Engineer: This site on 8-oxo-dGTP diphosphatase from Eubacteriales poses a mixed chemical problem: a strand and a neighbouring helix present backbone groups and hydrophobic side chains among many charges. A 70-residue minibinder has to accommodate them all.

The target sequence is: MEIEFYDLGEIDDAKLEFAVINVTYQDKLVLVKHKDRDTWEIPGGHREEGESINTTAARELFEETGAKKFDIKPISEYSVAKGQSTTYGRLYVGVILEMGQLPGLEITEVKLFDKLPQNLTYPNIQPHLHNRVYKNDKFNMHKTITVVE

The starting binder is: MILALFLGGEEHMLVNYDDLKKILEFAKKHGMTDEEFGEFVRKGYNYKKLSEKEKKIYEELVELVKKLEQ

The predicted pose of the binder on its target:
């Protein structure tokens, strides 16, 4: 499994299938737990037909965290290569300004963390997506987040 | 401005999701995908080049955005 990062615009927009949103609320990381799992995930999800990738980011953030107001910024594109399959996505950073109620779909819990936890759903992917944002001052909107090695 | 979400770029996008839903519903009402709506918004920067149908839709969009900014 290989992960690569690209500048915004390097990947044909039509190939972008996922949005991943590294967000904080009250200076803490926001992670979510899928109802079928006991592991934590960075908010994100799959682009729907006819949807722009920025709309995907906003929709998934609302659906997975219940955030009503937020400030997000695209920072890079990424690929995940697994065998002969490659998936492309866009990585965002942001801050939730106002939380609402969780819509009650696929996510059973939203939790705030001081640092990335050990039990991640995608432990070979998500630390890299996290570090792309928080190890690089260029992209980091929030300097209190602990960088994970 | 909420419309910035549809224009692309590297800038911060301040989103009120309730307002975004109303904009998305507007685009759908007029038969546009999100991507088509983004192109429509960009085309509206040159209002003179819009068709009469497009001008009417654009004017409706301006009124909607004004209501959301109150």
């Amino acid at each position: 499994m290989e992960i690569e990062f690209y500048d915004l615009g390097e990947i044909d927009d039509a190939k972008l299938e996922f949005a991943v949103i590294n967000v904080t609320y009250q200076d803490k990381l926001v992670l979510v737990k899928h109802k079928d799992r006991d592991t934590w995930e960075i908010p994100g999800g799959h682009r729907e037909e006819g949807e722009s990738i920025n709309t995907t980011a906003a929709r998934e953030l609302f659906e997975e965290t219940g955030a009503k107001k937020f400030d997000i910024k695209p920072i890079s594109e990424y690929s995940v290569a697994k065998g002969q399959s490659t998936t492309y996505g866009r990585l965002y950073v942001g801050v939730i300004l106002e939380m609402g109620q969780l819509p009650g779909l696929e996510i059973t819990e939203v939790k705030l963390f001081d640092k990335l936890p050990q039990n991640l759903t995608y432990p070979n992917i998500q630390p890299h997506l996290h570090n792309r944002v928080y190890k690089n001052d260029k992209f980091n909107m929030h300097k209190t987040i602990t960088v994970v090695e | 401005m909420i419309l910035a979400l549809f224009l692309g770029g590297e800038e911060h996008m301040l989103v009120n999701y309730d307002d975004l839903k109303k904009i998305l519903e507007f685009a759908k009402k007029h038969g546009m995908t999100d991507e088509e709506f983004g192109e429509f918004v960009r085309k509206g920067y040159n209002y003179k080049k819009l068709s009469e149908k497009e001008k009417k839709i654009y004017e409706e969009l301006v009124e909607l955005v004004k209501k959301l900014e109150q």

How do they meet?

Analyst: All structures and outcomes here are computed rather than measured, so real binding may differ. Binder Met13, Val15 and Tyr17 make backbone hydrogen bonds with target Ile72, Phe70 and Lys68, respectively. Binder Asp34, in the third helix, lies against target residues from Gly50 to Thr55.

Engineer: The first round changes its neighbour. Is the Glu35Ala variant predicted to be the better binder?

Analyst: No, it is predicted to be comparable, so the starting design remains the current lead. Alanine gives up a salt bridge with target Arg47 and contact with Ser52, but also removes a negative charge near target Asp13. Those effects may cancel.

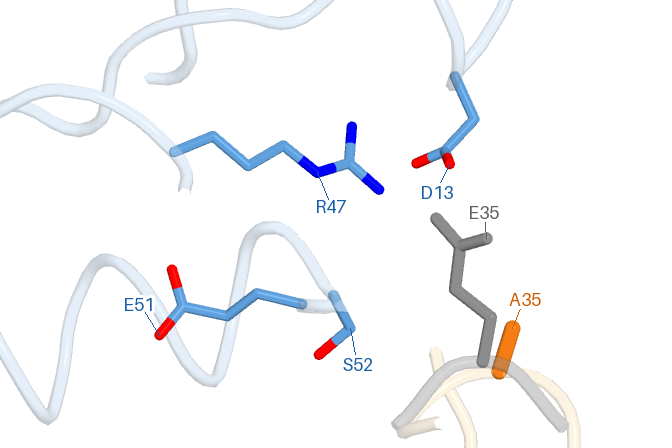
Glu35Ala is shown with the old side chain gray, the new one orange, and target Asp13, Arg47, Glu51 and Ser52 blue. Each close-up shows one of several predicted models, with close polar atoms joined by dashes; some don't hold up in repeat predictions, and the text doesn't count them.

Engineer: Do Leu5Thr, Met13His and Asn16Trp together confer improved recognition?

Analyst: No, predicted recognition worsens greatly. In the current lead, binder Leu5 rests against target Asn54 and Thr55, binder Met13 against target Asn54, Ile72, Pro74 and Tyr92, and binder Asn16 against target Lys69. The variant cannot be placed reliably. Losing hydrophobic contact is a plausible cause, but no edit can be singled out.

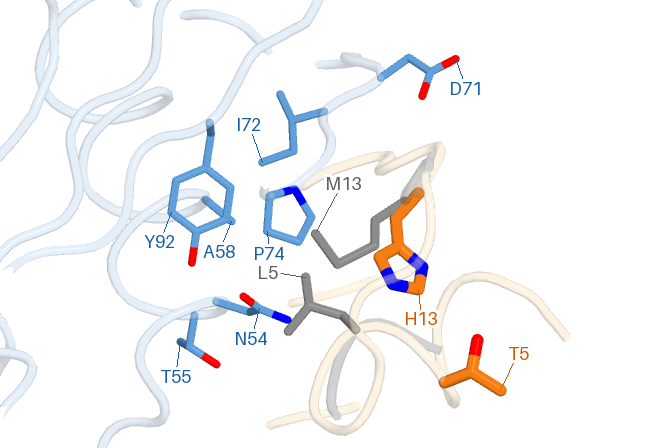
Met13His and Leu5Thr are shown with target residues including Asn54, Thr55, Ile72 and Pro74.

Engineer: How would you classify Met13Tyr for interface affinity: enhancing, neutral or detrimental?

Analyst: Enhancing, by prediction, and it becomes the current lead. On the binder's strand, tyrosine keeps the backbone bond to target Ile72 and the contacts with Asn54, Ile72 and Pro74. It loses target Tyr92 but adds a hydrogen bond to Asn54. A ring with a polar tip seems to suit this partly hydrophobic, partly polar patch.

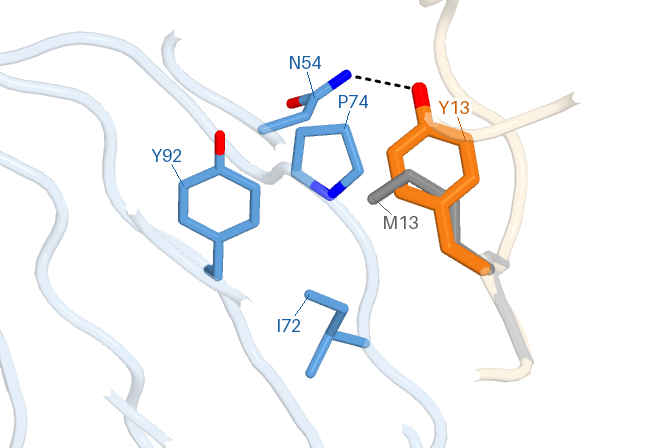
Met13Tyr is shown with target Asn54, Ile72, Pro74 and Tyr92.

Engineer: Would swapping the current lead for a variant with Tyr13Val, Lys22Glu and Leu24Lys improve our hit?

Analyst: No, a large setback is predicted, with no dependable binding arrangement. Valine removes the ring beside target Asn54 and Pro74. In the binder's second helix, Leu24 meets target Thr55 before the change, while Lys22 has no stable partner. The shorter side chain at binder position 13 may matter, as may the altered charges.

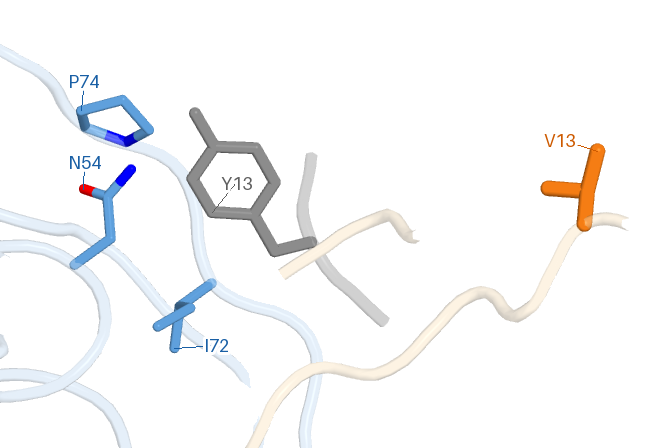
Tyr13Val is overlaid on the earlier design's pose, with target Asn54, Ile72 and Pro74.

Engineer: Good or bad for binding: Tyr13Met, Asp34Ser and Glu35Lys?

Analyst: Bad, in the prediction. Methionine loses the hydrogen bond to target Asn54 and contact with Pro74. Serine still bonds to the backbone of target Ser52, but not to Gly50 or Thr55. Lysine gains a salt bridge with target Asp13 and a backbone bond to Gly50, yet sits near positive Arg47. The gains apparently fail to cover the losses.

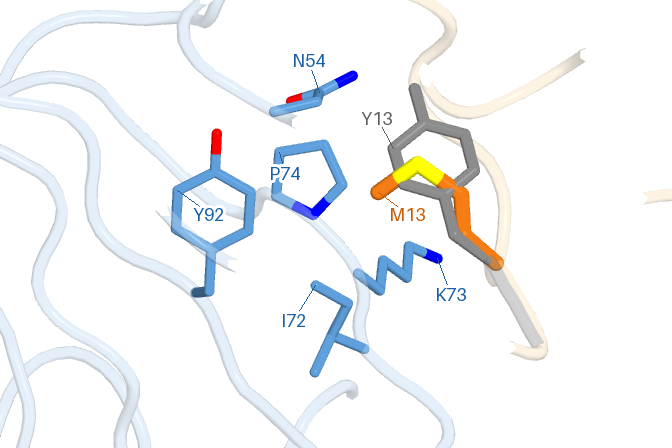
Tyr13Met is shown with target Asn54, Ile72, Lys73, Pro74 and Tyr92.

Engineer: Is the Asn16Asp variant predicted to be the better binder?

Analyst: No, it is predicted to be about equal, and is not kept. This strand position stays against target Lys69 and now forms a salt bridge with it. Pairing charges costs them some hydration, which may offset the attraction.

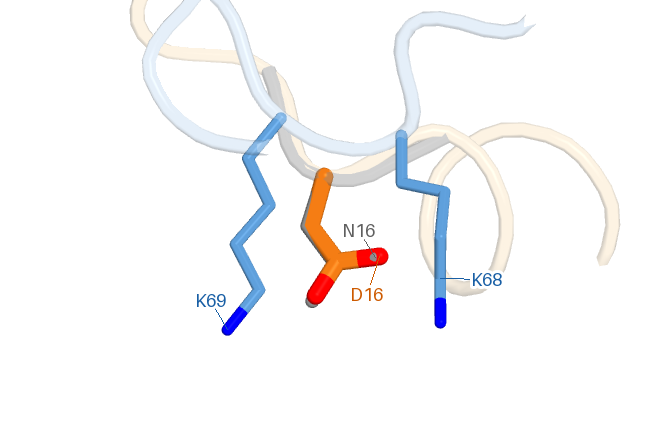
Asn16Asp is shown with target Lys68 and Lys69.

Engineer: Does the round combining Glu11Asp, Asp18Thr and Glu35Asp improve recognition?

Analyst: No, modelled recognition worsens. Binder Asp35 lacks the bridge to target Arg47 yet stays near target Asp13, so it may keep the repulsion without the compensation. The other edits lose glancing contacts with target Ile72 and Lys68, and the binder loop loses contact with target Leu8 and Met141, so the cause could be shared.

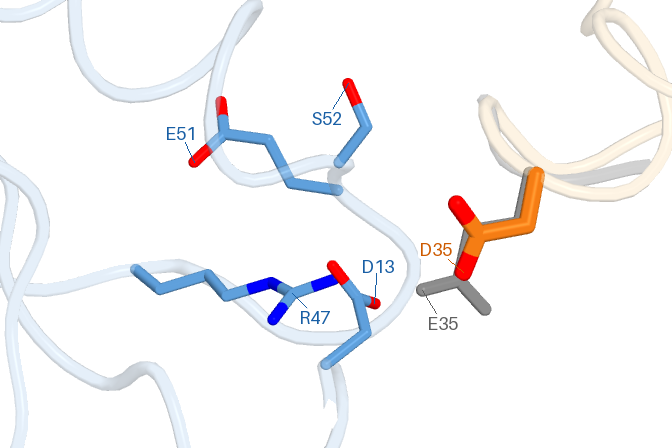
Glu35Asp is shown with target Asp13, Arg47, Glu51 and Ser52.

Engineer: Are Leu14Tyr, Leu20Gln and Glu35Pro together enhancing, neutral or detrimental for affinity?

Analyst: Strongly detrimental, as computed, and the binder sits differently. Binder Leu14 grazes target Phe70, Asp71 and Leu97, whereas the tyrosine meets target Ile72 and Lys73. Binder position 20 shifts its light contact from target Ala58 to Thr55, and proline trades the bridge to target Arg47 for Gly50 and Glu51. Added bulk, a lost leucine or a constrained helix backbone could each drive the shift.

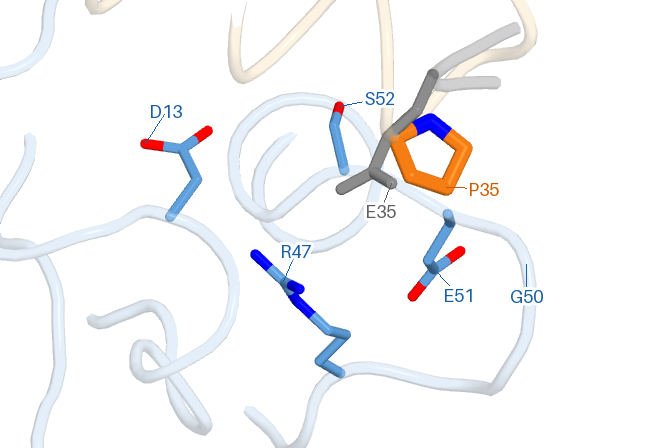
Glu35Pro is shown with target Asp13, Arg47, Gly50, Glu51 and Ser52.

Engineer: Would adopting Met1Ser, Leu14Ser and Ala27Ile improve our hit?

Analyst: Yes, an improvement is predicted, and all three join Tyr13 in the current lead. Binder Ser14 hydrogen-bonds to target Asp71, and a small hydroxyl plausibly suits that carboxylate better than leucine does. Binder positions 1 and 27 have no stable target contact before or after, but could act through the fold. Meanwhile, binder Leu5 and His12 lose their hydrogen bonds to target Asn54 and Asp71.

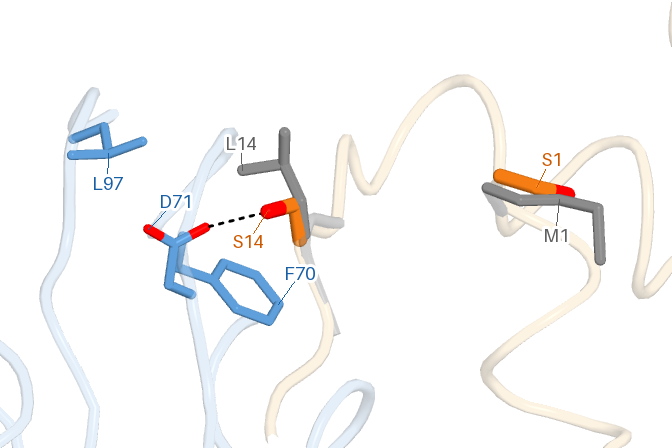
Leu14Ser and Met1Ser are shown with target Phe70, Asp71 and Leu97.

Engineer: Good or bad for binding on this new background: Asn16Asp?

Analyst: Neither, according to the prediction, so asparagine stays. Aspartate again adds a salt bridge to the existing contact with target Lys69, suggesting that this charge pair brings little net benefit in either setting.

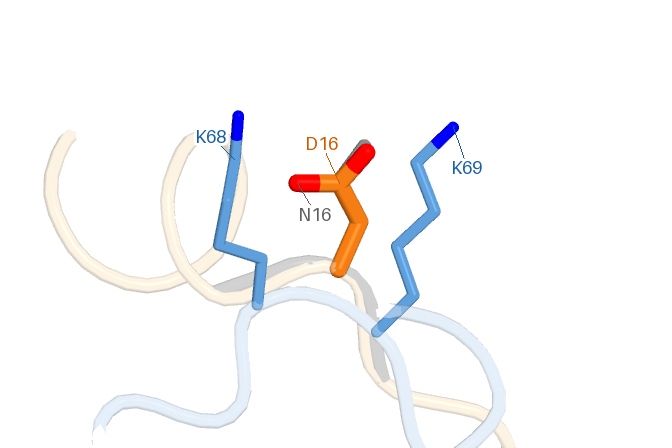
Asn16Asp is shown beside target Lys68 and Lys69.

Engineer: Is a variant with Tyr13Phe, Val15Pro and Asp34Glu predicted to bind better?

Analyst: No, it is predicted to be far worse. Proline has no amide hydrogen to donate, and the backbone bond to target Phe70 disappears. Binder Asn16 also loses target Lys69, and binder Tyr17 loses target Ala58 and Phe70. Phenylalanine keeps the backbone bond to target Ile72, while glutamate loses the one to target Gly50 but still bonds to Ser52 and Thr55. Disrupted strand pairing is a likely explanation, though it is not isolated.

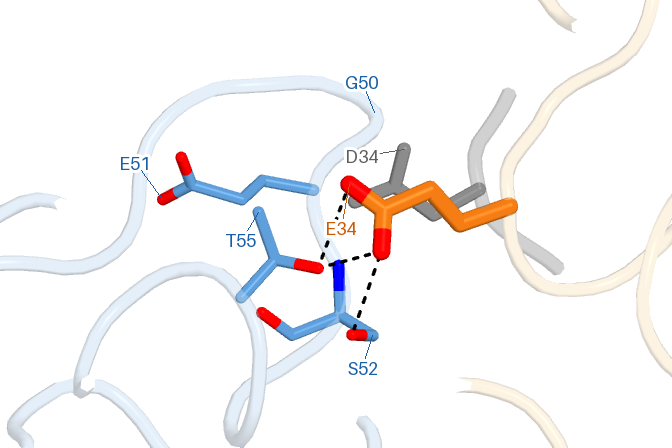
Asp34Glu is shown with target Gly50, Glu51, Ser52 and Thr55.

Engineer: Do Leu5Thr, Val15Ser and Leu20Lys confer improved recognition?

Analyst: No, predicted recognition falls sharply, and no trustworthy placement emerges. In the current lead, binder Leu5 contacts target Asn54, binder Val15 lies against target Phe70, and binder Leu20 skims target Ala58. All three become more polar, which may weaken the interface, the binder's own core, or both.

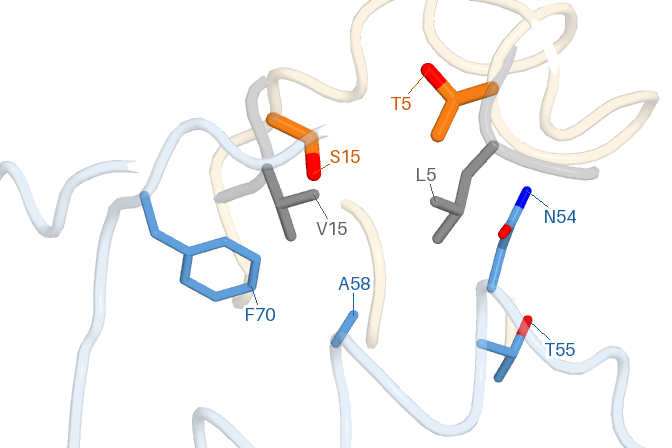
Val15Ser and Leu5Thr are shown with target Asn54, Thr55, Ala58 and Phe70.

Engineer: How would you classify the effect of Leu5Ser, Glu11Gln and Tyr13Met on affinity?

Analyst: Detrimental, as modelled. Serine in the first helix only brushes target Asn54, where leucine makes fuller contact, and the loop glutamine stays peripheral. Methionine keeps the backbone bond and meets target Asn54 and Ile72, but loses Pro74. Poorer packing at binder positions 5 and 13 may account for the decline.

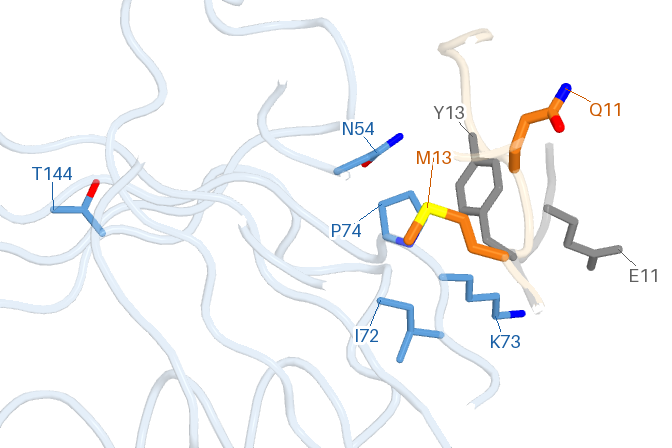
Tyr13Met and Glu11Gln are shown with target Asn54, Ile72, Lys73, Pro74 and Thr144.

Engineer: Would swapping in Glu11Arg, Tyr13Ile and Leu24Ser improve our hit?

Analyst: No, a setback is expected. Isoleucine preserves the backbone bond to target Ile72 but loses Pro74, serine loses target Thr55, and arginine makes only faint contacts. Target Ala58 now meets binder Leu5 instead of Tyr17. Backbone pairing apparently does not make up for lost side-chain contact.

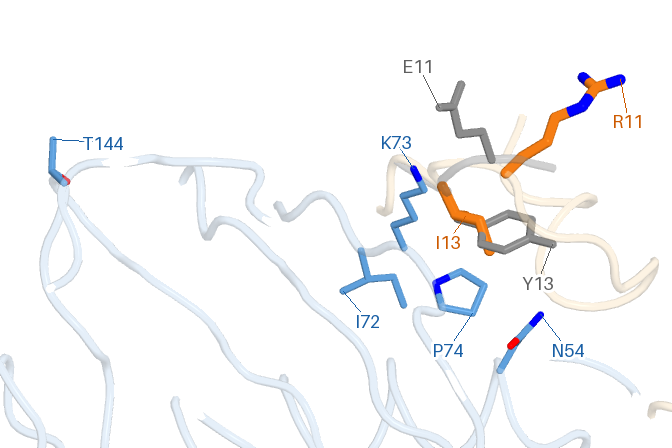
Tyr13Ile and Glu11Arg are shown with target Asn54, Ile72, Lys73, Pro74 and Thr144.

Engineer: Good or bad for binding: Glu11Asp alone?

Analyst: Neither, by prediction, and the current lead stands. The loop glutamate only grazes target Lys73, Pro74 and Thr144, whereas aspartate forms a salt bridge with Lys73. At the rim of the interface, competition from water may leave that pairing worth little.

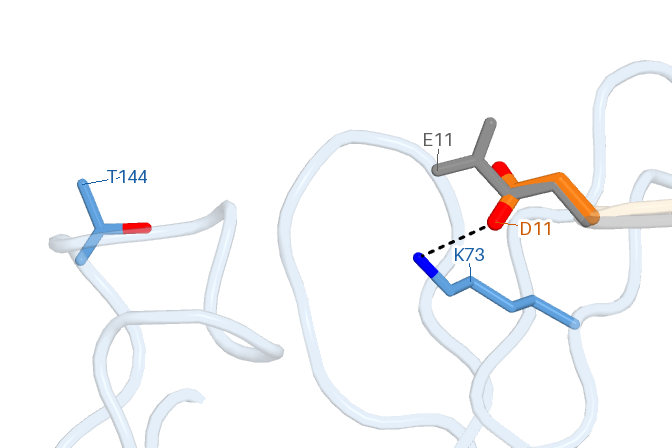
Glu11Asp is shown with target Lys73 and Thr144.

Engineer: Is the Leu24Lys variant predicted to be the better binder?

Analyst: No, it is predicted to be comparable, so leucine stays. Its contact with target Thr55 gives way to light touches on Glu51 and Thr55, while binder Leu5 and Phe6 pick up that threonine, perhaps compensating. This suggests that Leu24Lys alone does not explain the large drop alongside Tyr13Val and Lys22Glu, although the background differs.

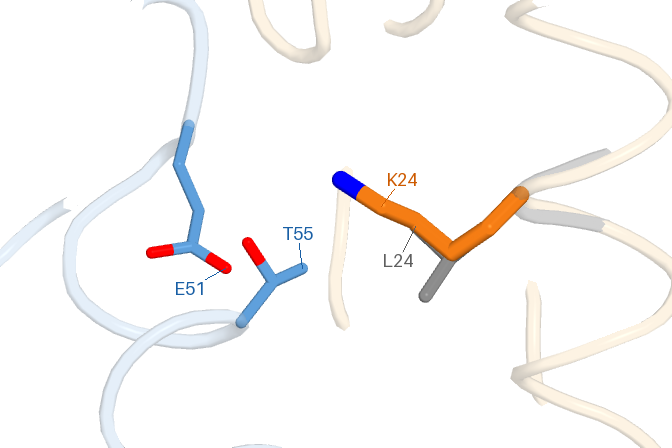
Leu24Lys is shown with target Glu51 and Thr55.

Engineer: Which design is best overall?

Analyst: The one carrying Met1Ser, Met13Tyr, Leu14Ser and Ala27Ile. It is predicted to be far better than the start, and its interface is modelled with confidence.

Its sequence is: SILALFLGGEEHYSVNYDDLKKILEFIKKHGMTDEEFGEFVRKGYNYKKLSEKEKKIYEELVELVKKLEQ

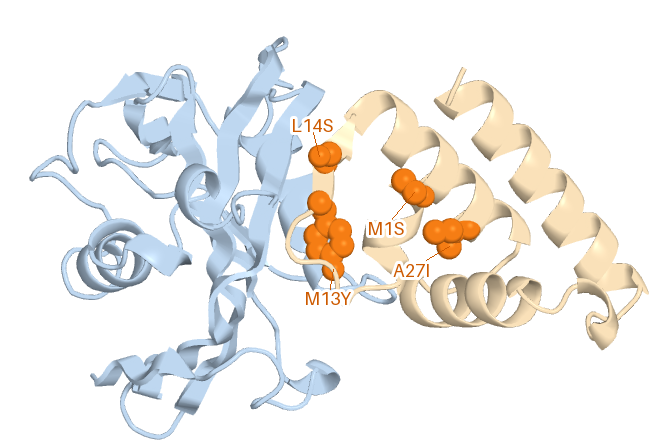
The whole final complex is shown with the target pale blue, the binder pale orange, and side chains that differ from the start as orange spheres.

Engineer: What does this target want from a binder?

Analyst: The predictions favor intact backbone pairing from binder positions 13, 15 and 17 to target Ile72, Phe70 and Lys68. Binder Tyr13 is the only improvement isolated by a single edit. Its hydrogen bond to target Asn54 is absent from the final design, so its lasting value may be the ring's fit against target Pro74.

With less direct support, they favor a small hydroxyl at binder position 14 for target Asp71, and hydrophobic side chains at binder positions 5, 15 and 20. The best design also keeps binder Tyr17, never varied, against target Ala58, Arg59, Phe62 and Phe70. Binder Asp18 pairs with target Lys68, and binder Asp34 hydrogen-bonds to target Gly50, Ser52 and Thr55.

Extra salt bridges to target Lys69 or Lys73 bring no predicted gain, and binder position 24 tolerates lysine. Judging from combined edits, the predictions argue against proline in the pairing strand, smaller replacements for binder Tyr13, and making several hydrophobic positions polar at once.